The target is a heme NO-binding domain-containing protein from Paracoccus.

Target sequence: MHGFIIRGIELFLRARHGDAAWAAVCAATGLDRRGTQIMRNYKPEMVQRMILSASTVLHMEREEWLEDVGGWIPRLDSVRYLMRFSGSCFEDFVLSLDDFHDRARVVLPGLELPKIATQMVAPQRYCLEIVSDAQDWYPVLAGLLRGMADDYGVLAIVERDEANLDVHIIDDRFAEGSQFSLAHDVGGAA

Starting minibinder sequence: SAEIAKIIADMEQKQATADRWIEFIRRNPTPDAAFDIKWIQAFTKLHKDEDMVDLQRQIEAEAQ

The two are predicted to dock like this:
């Protein structure tokens, strides 16, 4: 697993749950408390231990906090910028996930990201599959899809099937207008 | 140090790879060329910012 993804988990734990939470995970797993390294590939066993330890430290089910990771990462300015470039609308963003792995490998030839296969299965309905053994990444992908739907001002239902994610885009007249007024309402970025 | 030098070399290699691909797209334009170039630039920037975090962490570790 590429350190870029593991860095996202580190940043989430430190930013949303505090340095003490990160330190506890490091103590339980043997990870260097100074932080992850973006250029490393981490063994699947280490990643699994990190995820299990984080679930224990946070007192949360793994799917719950991993979904929070997915929803949080696109709020990082550089990530949001890249994600919004990937599609002029939410539907284009969803379809762009099919190409993300190959585009990223142009810059990072040794990159080991989960590959996502995206298919329109009906008007406004998309099926996404992670083409690998990385079942833990489905909660992260679901969180990402929900977070980006909010960012585009689109109402979407994201549901996990055993084998994939289903995205159903609701035909909502509020899409563009709601997007621009969200900063006024509750001050809540999600 | 050897670790710092490796981080810098990896950053330079990634930038050179991105630049070569951008040059290829400019010489072989498609309707999506402008989008593809901007995407590569944005992704390269994102990863470079995290490389700078790694570089700073390594410098601090070696100063201890």
């Amino acid at each position: 697993m590429h350190g870029f993804i593991i860095r996202g988990i580190e940043l989430f734990l430190r930013a949303r749950h505090g340095d003490a939470a990160w330190a506890a995970v490091c103590a339980a797993t043997g990870l260097d408390r100074r932080g992850t390294q973006i250029m490393r590939n981490y063994k699947p066993e280490m990643v699994q231990r990190m995820i299990l330890s984080a679930s224990t430290v946070l007192h949360m089910e793994r799917e719950e906090w991993l979904e929070d990771v997915g929803g949080w990462i696109p709020r990082l300015d550089s990530v949001r910028y890249l994600m919004r470039f990937s599609g002029s609308c939410f539907e284009d963003f969803v379809l762009s996930l099919d190409d993300f792995h190959d585009r990223a490998r142009v810059v990072l030839p040794g990159l080991e990201l989960p590959k996502i296969a995206t298919q329109m299965v009906a008007p406004q309905r998309y099926c996404l599959e992670i083409v690998s053994d990385a079942q833990d990444w489905y909660p992260v992908l679901a969180g990402l899809l929900r977070g980006m739907a909010d960012d585009y001002g689109v109402l979407a239902i994201v549901e996990r099937d055993e084998a994939n994610l289903d995205v159903h885009i609701i035909d909502d007249r509020f899409a563009e207008g709601s997007q621009f007024s969200l900063a006024h309402d509750v001050g809540g970025a999600a | 140090s050897a670790e710092i030098a490796k981080i810098i070399a990896d950053m330079e290699q990634k930038q050179a790879t991105a630049d070569r691909w951008i040059e290829f797209i400019r010489r072989n334009p498609t309707p999506d060329a402008a989008f593809d170039i901007k995407w590569i630039q944005a992704f390269t920037k994102l990863h470079k910012d995290e490389d700078m975090v790694d570089l700073q962490r390594q410098i601090e570790a070696e100063a201890q």

The structures and binding effects described here are all model predictions, so experiments might tell a different story.

## Positions 21, 42 and 51

What happens when the starting binder takes W21->G, A42->I and D51->L together? Predicted affinity is lower, and the start remains the running best.

Before the edits, W21 on the binder's first helix rests against target V106. On the second helix, A42 meets target Y81, while D51 only grazes target I38 and M39. The mutant cannot be placed reliably on the target, and this comparison cannot tell us which edit is responsible.

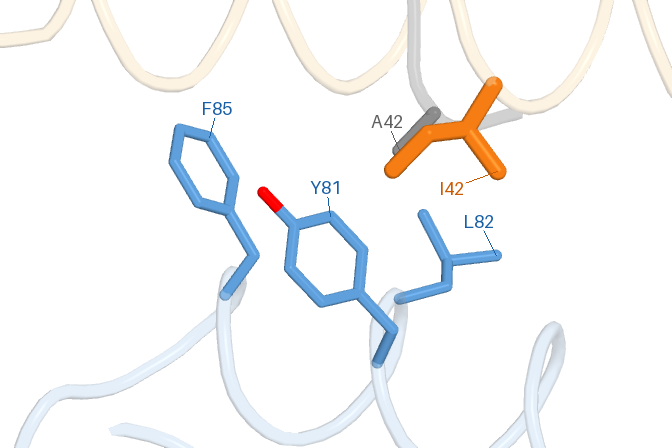
Binder edit A42->I beside target Y81, L82 and F85, with the old side chain in gray, the new one in orange and target residues in blue. Throughout, dashed lines are the polar contacts of just the one model drawn; the text goes by what most predictions agree on, which may be fewer bonds.

## Aspartate at 35

How does the binder respond to F35->D? It has lower predicted affinity, so F35 stays.

The binder's phenylalanine lies against target F85, S86 and R103. Aspartate might seem a natural partner for that arginine, but no dependable binding arrangement emerges. A small charged group is probably a poor substitute for a ring that can cover both an aromatic neighbor and the hydrocarbon stretch of an arginine.

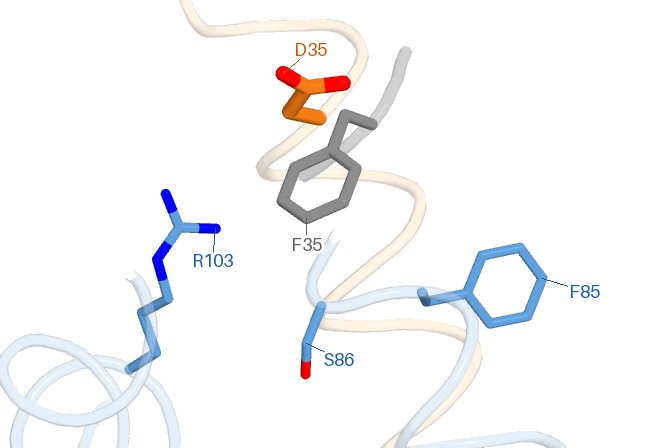
Binder edit F35->D with target F85, S86 and R103.

## Asparagine at 17

What about T17->N, one small polar residue for another? Predicted affinity is much higher, and this mutant becomes the running best.

On the first helix, threonine simply touches target V107. Asparagine keeps that contact and adds a hydrogen bond to the V107 backbone, while binder A42 picks up target L82. The amide reaches farther than threonine's hydroxyl, which plausibly explains the gain. Even a hydrophobic target residue offers polar partners along its main chain.

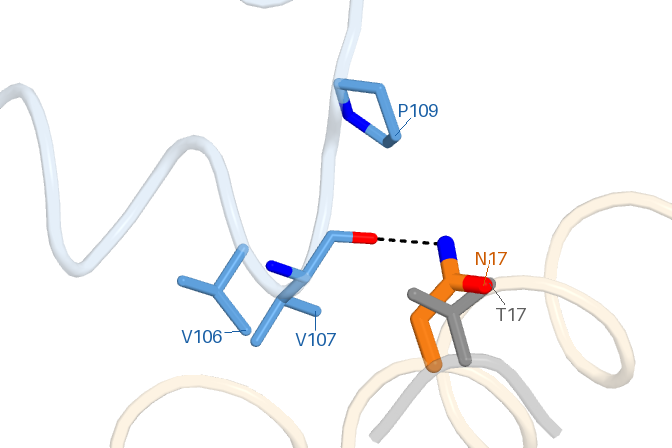
Binder edit T17->N with target V106, V107 and P109.

## Isoleucine at 42

With N17 in place, what does A42->I do alone? It gives far lower predicted affinity and is set aside.

Alanine touches target Y81 and L82, and isoleucine extends to F85 as well. Binder F35 also gains target R103. Elsewhere, though, binder D10, H47 and D54 lose their packing against target M39, F4 and I38, respectively. In this background, the extra bulk may shift the binder enough to loosen distant contacts.

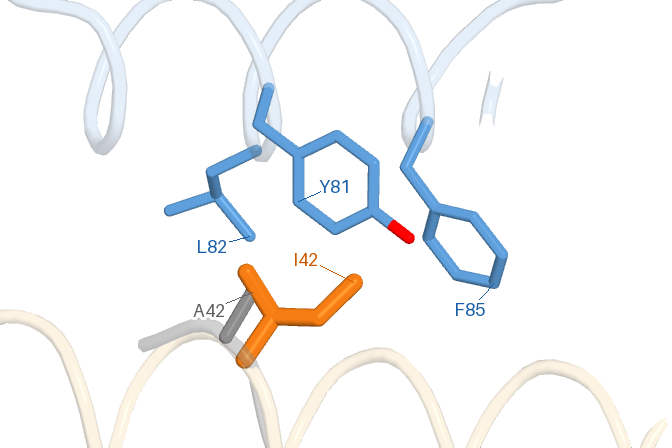
Binder edit A42->I with target Y81, L82 and F85.

## Leucine at 51

And D51->L by itself? Predicted affinity comes out lower than for the running best, which stands.

Leucine settles against target I38 and M39, nonpolar side chains that aspartate hardly reaches, and binder I7, F35 and I40 add contacts. However, binder N17 loses both its hydrogen bond and its packing with target V107. Here, that loss may outweigh the better local match.

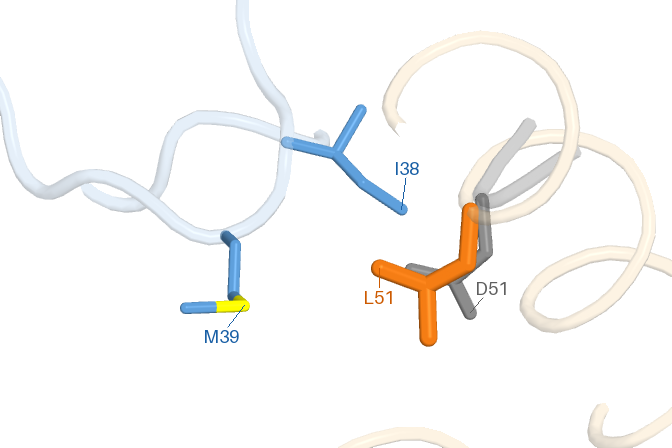
Binder edit D51->L with target I38 and M39.

## Positions 17, 50 and 57

Suppose we combine N17->H, E50->D and R57->K: what follows? The result is much lower predicted affinity, and none of these edits is kept.

Binder H17 hydrogen-bonds to the backbone of target V106 instead of V107. The shorter D50 retains the salt bridge to target R7 but loses target I38. K57 still pairs with target E10, yet lacks arginine's hydrogen bonds to the backbone of target R34 and T36. Any of these changes could matter, and preserving charge clearly need not preserve contacts.

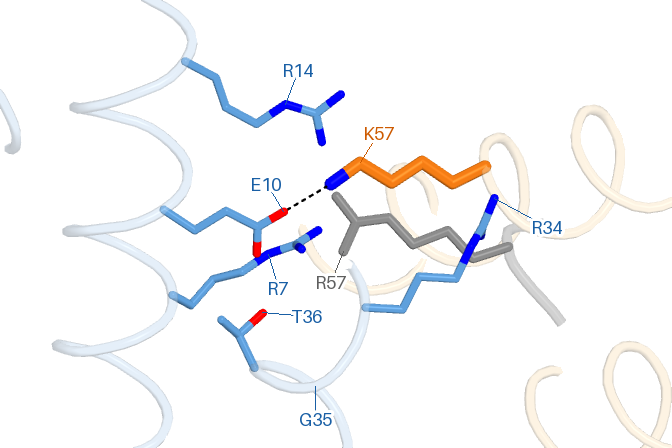
Binder edit R57->K with target R7, E10, R14, R34, G35 and T36.

## Positions 39, 46 and 50

Where do W39->Y, L46->M and E50->T take the design? To far lower predicted affinity, leaving the running best unchanged.

Binder W39 nestles among target L82, F85, F100, R103 and A104 and hydrogen-bonds to S86. Binder L46 covers target F4 and V79, and E50 pairs with target R7. The mutant has no trustworthy modelled position, so the smaller ring, the more flexible methionine and the missing charge all remain suspects.

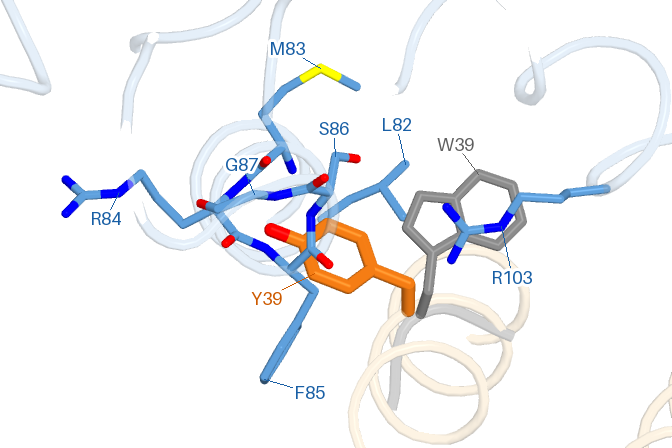
Binder edit W39->Y, with the mutant laid onto the earlier design's pose, near target L82, F85, S86 and R103.

## Glycine at 50

What is the effect of E50->G alone? Predicted affinity is sharply lower, so glutamate is retained.

Glycine has no side chain to form the salt bridge with target R7 or to lean on target I38, and the model no longer settles on a clear complex. Glycine also tends to destabilize helices, so the cost may combine lost contacts with a less steady second helix.

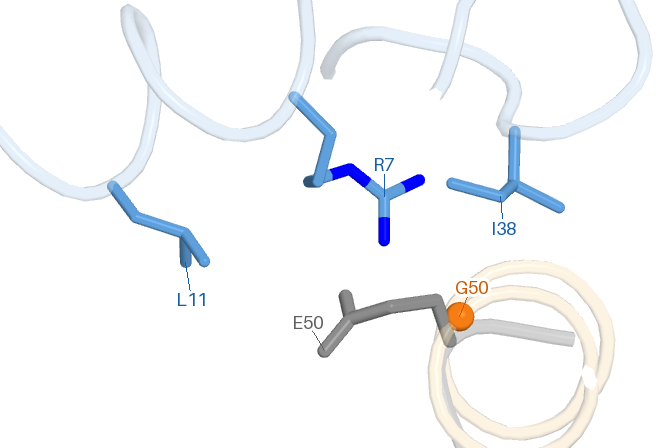
Binder edit E50->G, overlaid on the earlier design's pose, with target R7, L11 and I38.

## Aspartate at 39

How does W39->D fare? This mutant has far lower predicted affinity and goes no further.

The binder docks differently, with D39 beside target Q37, away from the tryptophan's site around target L82, F100 and A104. Burying a carboxylate among nonpolar groups is costly, and aspartate would leave much of that space empty, which probably explains the move.

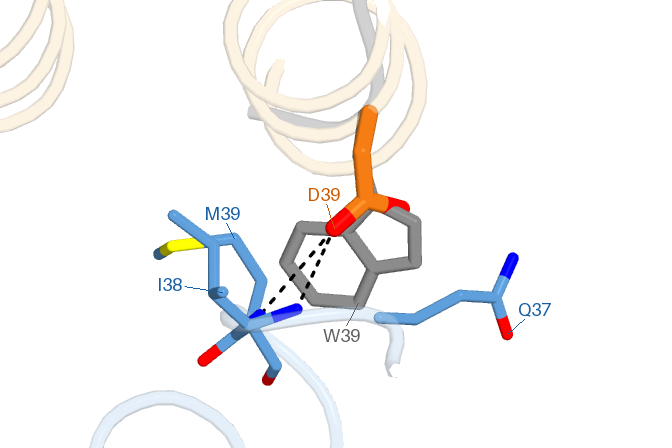
Binder edit W39->D, with the old binder laid onto the new pose, near target Q37, I38 and M39.

## Asparagine at 10

What would you expect from D10->N? Predicted affinity is much lower, and D10 stays.

Both binder residues touch target M39 from the first helix, and no other contact changes. The edit removes a negative charge while keeping nearly the same shape, but the contacts do not explain the drop.

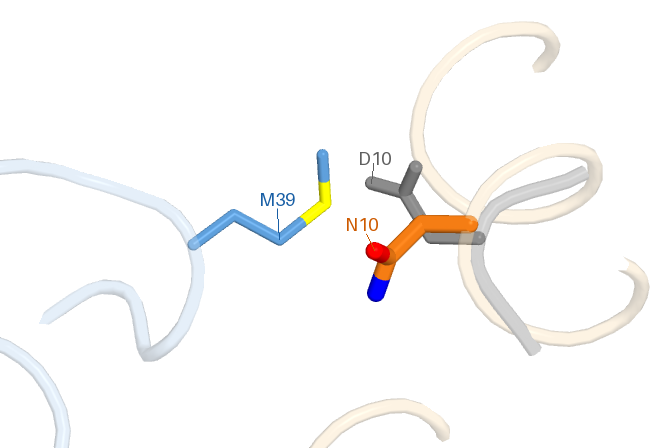
Binder edit D10->N with target M39.

## Isoleucine at 17

Which way does N17->I move the prediction? Toward much lower predicted affinity, so the running best keeps asparagine.

Isoleucine looks compatible with target V107, but its side chain cannot make asparagine's hydrogen bond to that backbone. The mutant's placement is uncertain. Still, the result fits the idea that this position benefits from a precisely placed polar group.

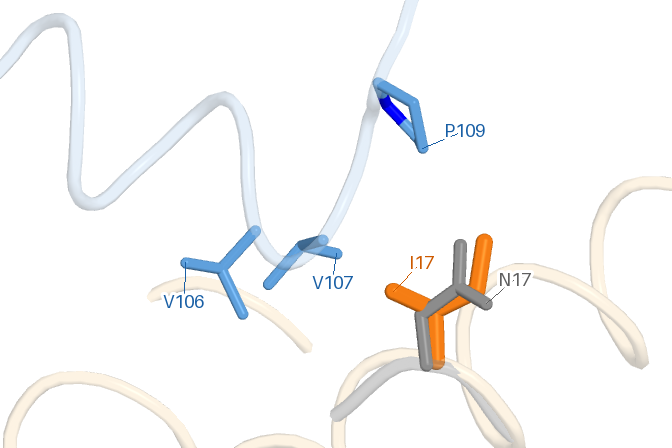
Binder edit N17->I, overlaid on the earlier design's pose, with target V106, V107 and P109.

## Positions 38, 44 and 54

What comes of K38->Q, T44->I and D54->E together? They leave predicted affinity far lower and are all discarded.

In the running best, K38 lies against target F85 and T44 against target V107. Binder D54 forms a salt bridge with target R7, touches Q37 and I38, and hydrogen-bonds to the I38 backbone. A longer glutamate might upset that geometry, but without a reliable structure or separate edits, the cause stays open.

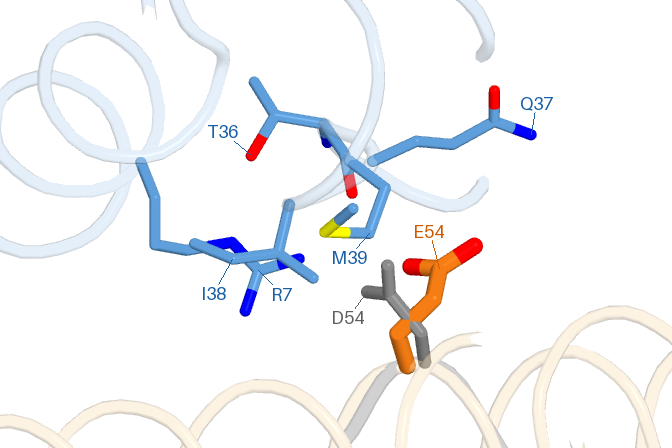
Binder edit D54->E, overlaid on the earlier design's pose, with target R7, Q37 and I38.

## Glutamate at 39

What does W39->E do, given glutamate's longer reach than aspartate? Predicted affinity is again much lower than for the running best, and tryptophan remains.

The binder adopts a different pose, in which E39 touches target Q37 and hydrogen-bonds to the backbone of target I38. Both acids thus leave the tryptophan's site, suggesting that it needs a large, mostly nonpolar side chain despite the nearby target R103.

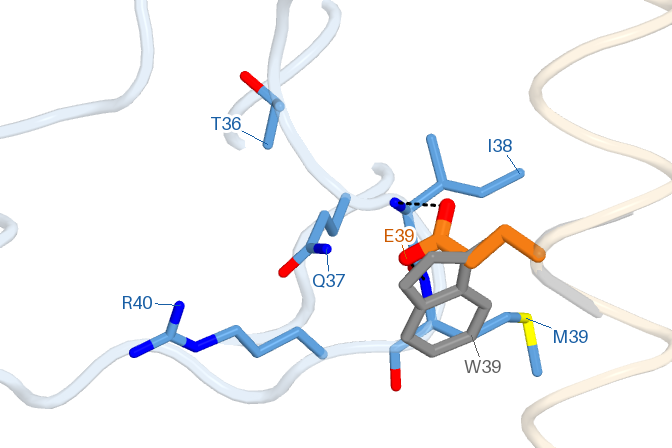
Binder edit W39->E, with the old binder laid onto the new pose, near target Q37, I38 and M39.

## Positions 36, 39 and 54

How about D36->P, W39->Y and D54->W? Far lower predicted affinity results, and the running best holds.

These edits remove the binder's acidic partners for target R103 and R7, along with the indole that hydrogen-bonds to target S86. Proline may also disturb the second helix. No convincing complex is predicted, and we cannot divide the blame.

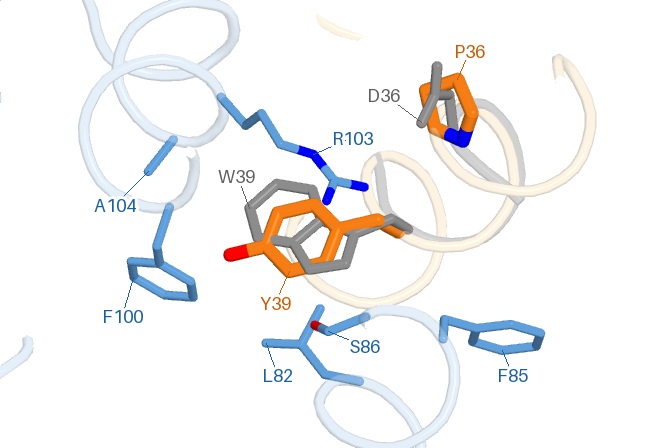
Binder edits W39->Y and D36->P, overlaid on the earlier design's pose, with target L82, F85, S86, F100 and R103.

## Positions 42, 47 and 51

What if A42->I and D51->L are joined by H47->V? Predicted affinity is higher, and all three edits enter the running best.

Binder I42 spans target Y81, L82 and F85, while L51 covers target I38 and M39. Where binder H47 meets target F4, I38 and L108, valine meets V107 and L108. The gain comes even though binder N17 loses its hold on target V107.

A42->I and D51->L each hurt alone, so their effects depend on context. Perhaps the smaller valine lets the larger side chains settle in, but no mutant isolates its contribution.

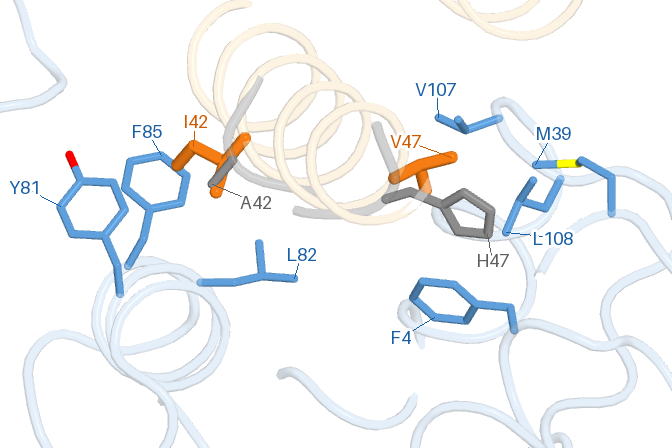
Binder edits H47->V and A42->I with target F4, Y81, L82, F85, V107 and L108.

## Tryptophan at 14

On this new background, what does K14->W bring? Lower predicted affinity, so lysine is kept.

Binder K14 touches both target M39 and L108. Tryptophan exchanges these for target V107, while binder I40 loses target V106 and binder V47 loses target V107. A slender, flexible chain seems to fit here better than a broad, rigid ring.

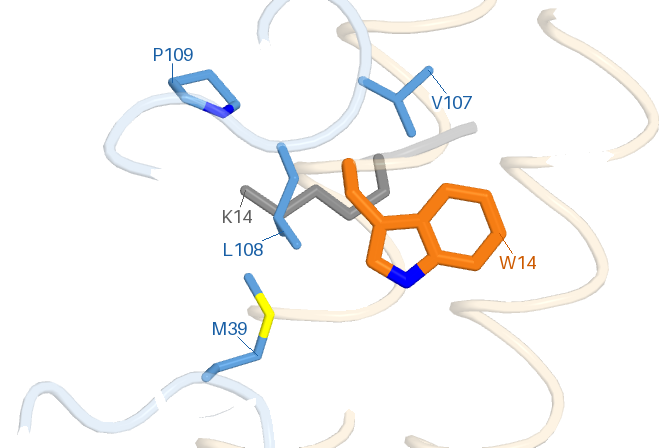
Binder edit K14->W with target M39, V107, L108 and P109.

## Glycine at 21

What happens with W21->G, from the largest residue to the smallest? The mutant has higher predicted affinity and becomes the running best.

Glycine gives up most of tryptophan's contact with target V106, and binder V47 loses target V107. However, binder N17, a helical turn from the edit, regains its packing and backbone hydrogen bond with target V107. Removing the ring may let the first helix sit more favorably. The same edit appears in the first mutant, whose predicted affinity is lower, but that design lacks N17 and V47.

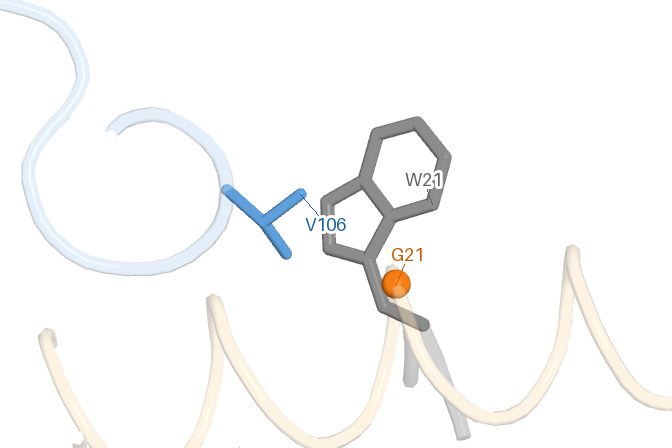
Binder edit W21->G with target V106.

## What the predictions favor

The best design overall carries T17->N, W21->G, A42->I, H47->V and D51->L. Its predicted affinity is far higher than the start's, and its interface is modelled with confidence.

Final sequence: SAEIAKIIADMEQKQANADRGIEFIRRNPTPDAAFDIKWIQIFTKLVKDELMVDLQRQIEAEAQ

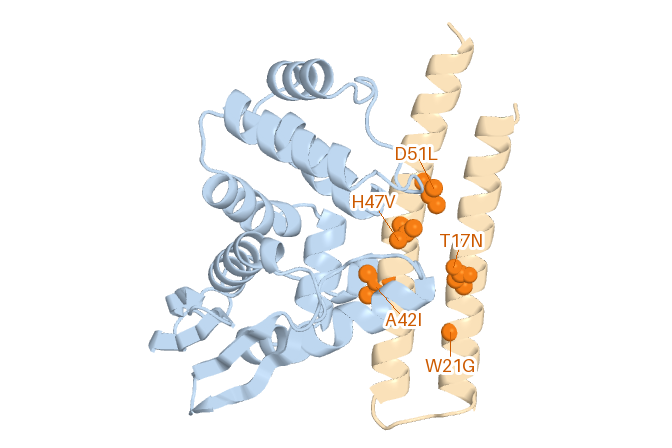
The whole final complex, with the target in pale blue, the binder in pale orange and the side chains that differ from the start as orange spheres.

The predictions favor a hydrophobic face on the binder's second helix. Aromatic F35, W39 and F43 cover the target patch around L82, F85, R103 and A104, with W39 also hydrogen-bonding to target S86. Aliphatic I42, L46, V47 and L51 extend this face across target Y81, F4, L108, I38 and M39. The edits at 42, 47 and 51 are favored as a set.

Alongside that face, the modelled interface uses charged side chains of suitable length: binder D36 for target R103, E50 and D54 for target R7, and R57 for target E10 and the backbone of a nearby loop. On the first helix, the predictions prefer D10 and K14 beside target M39, asparagine at 17 for the backbone of target V107 and, with the other edits present, glycine at 21.

They disfavor acids at binder positions 35 and 39, glycine at 50, asparagine at 10, isoleucine at 17, and added bulk that gains local packing at the expense of the fit elsewhere.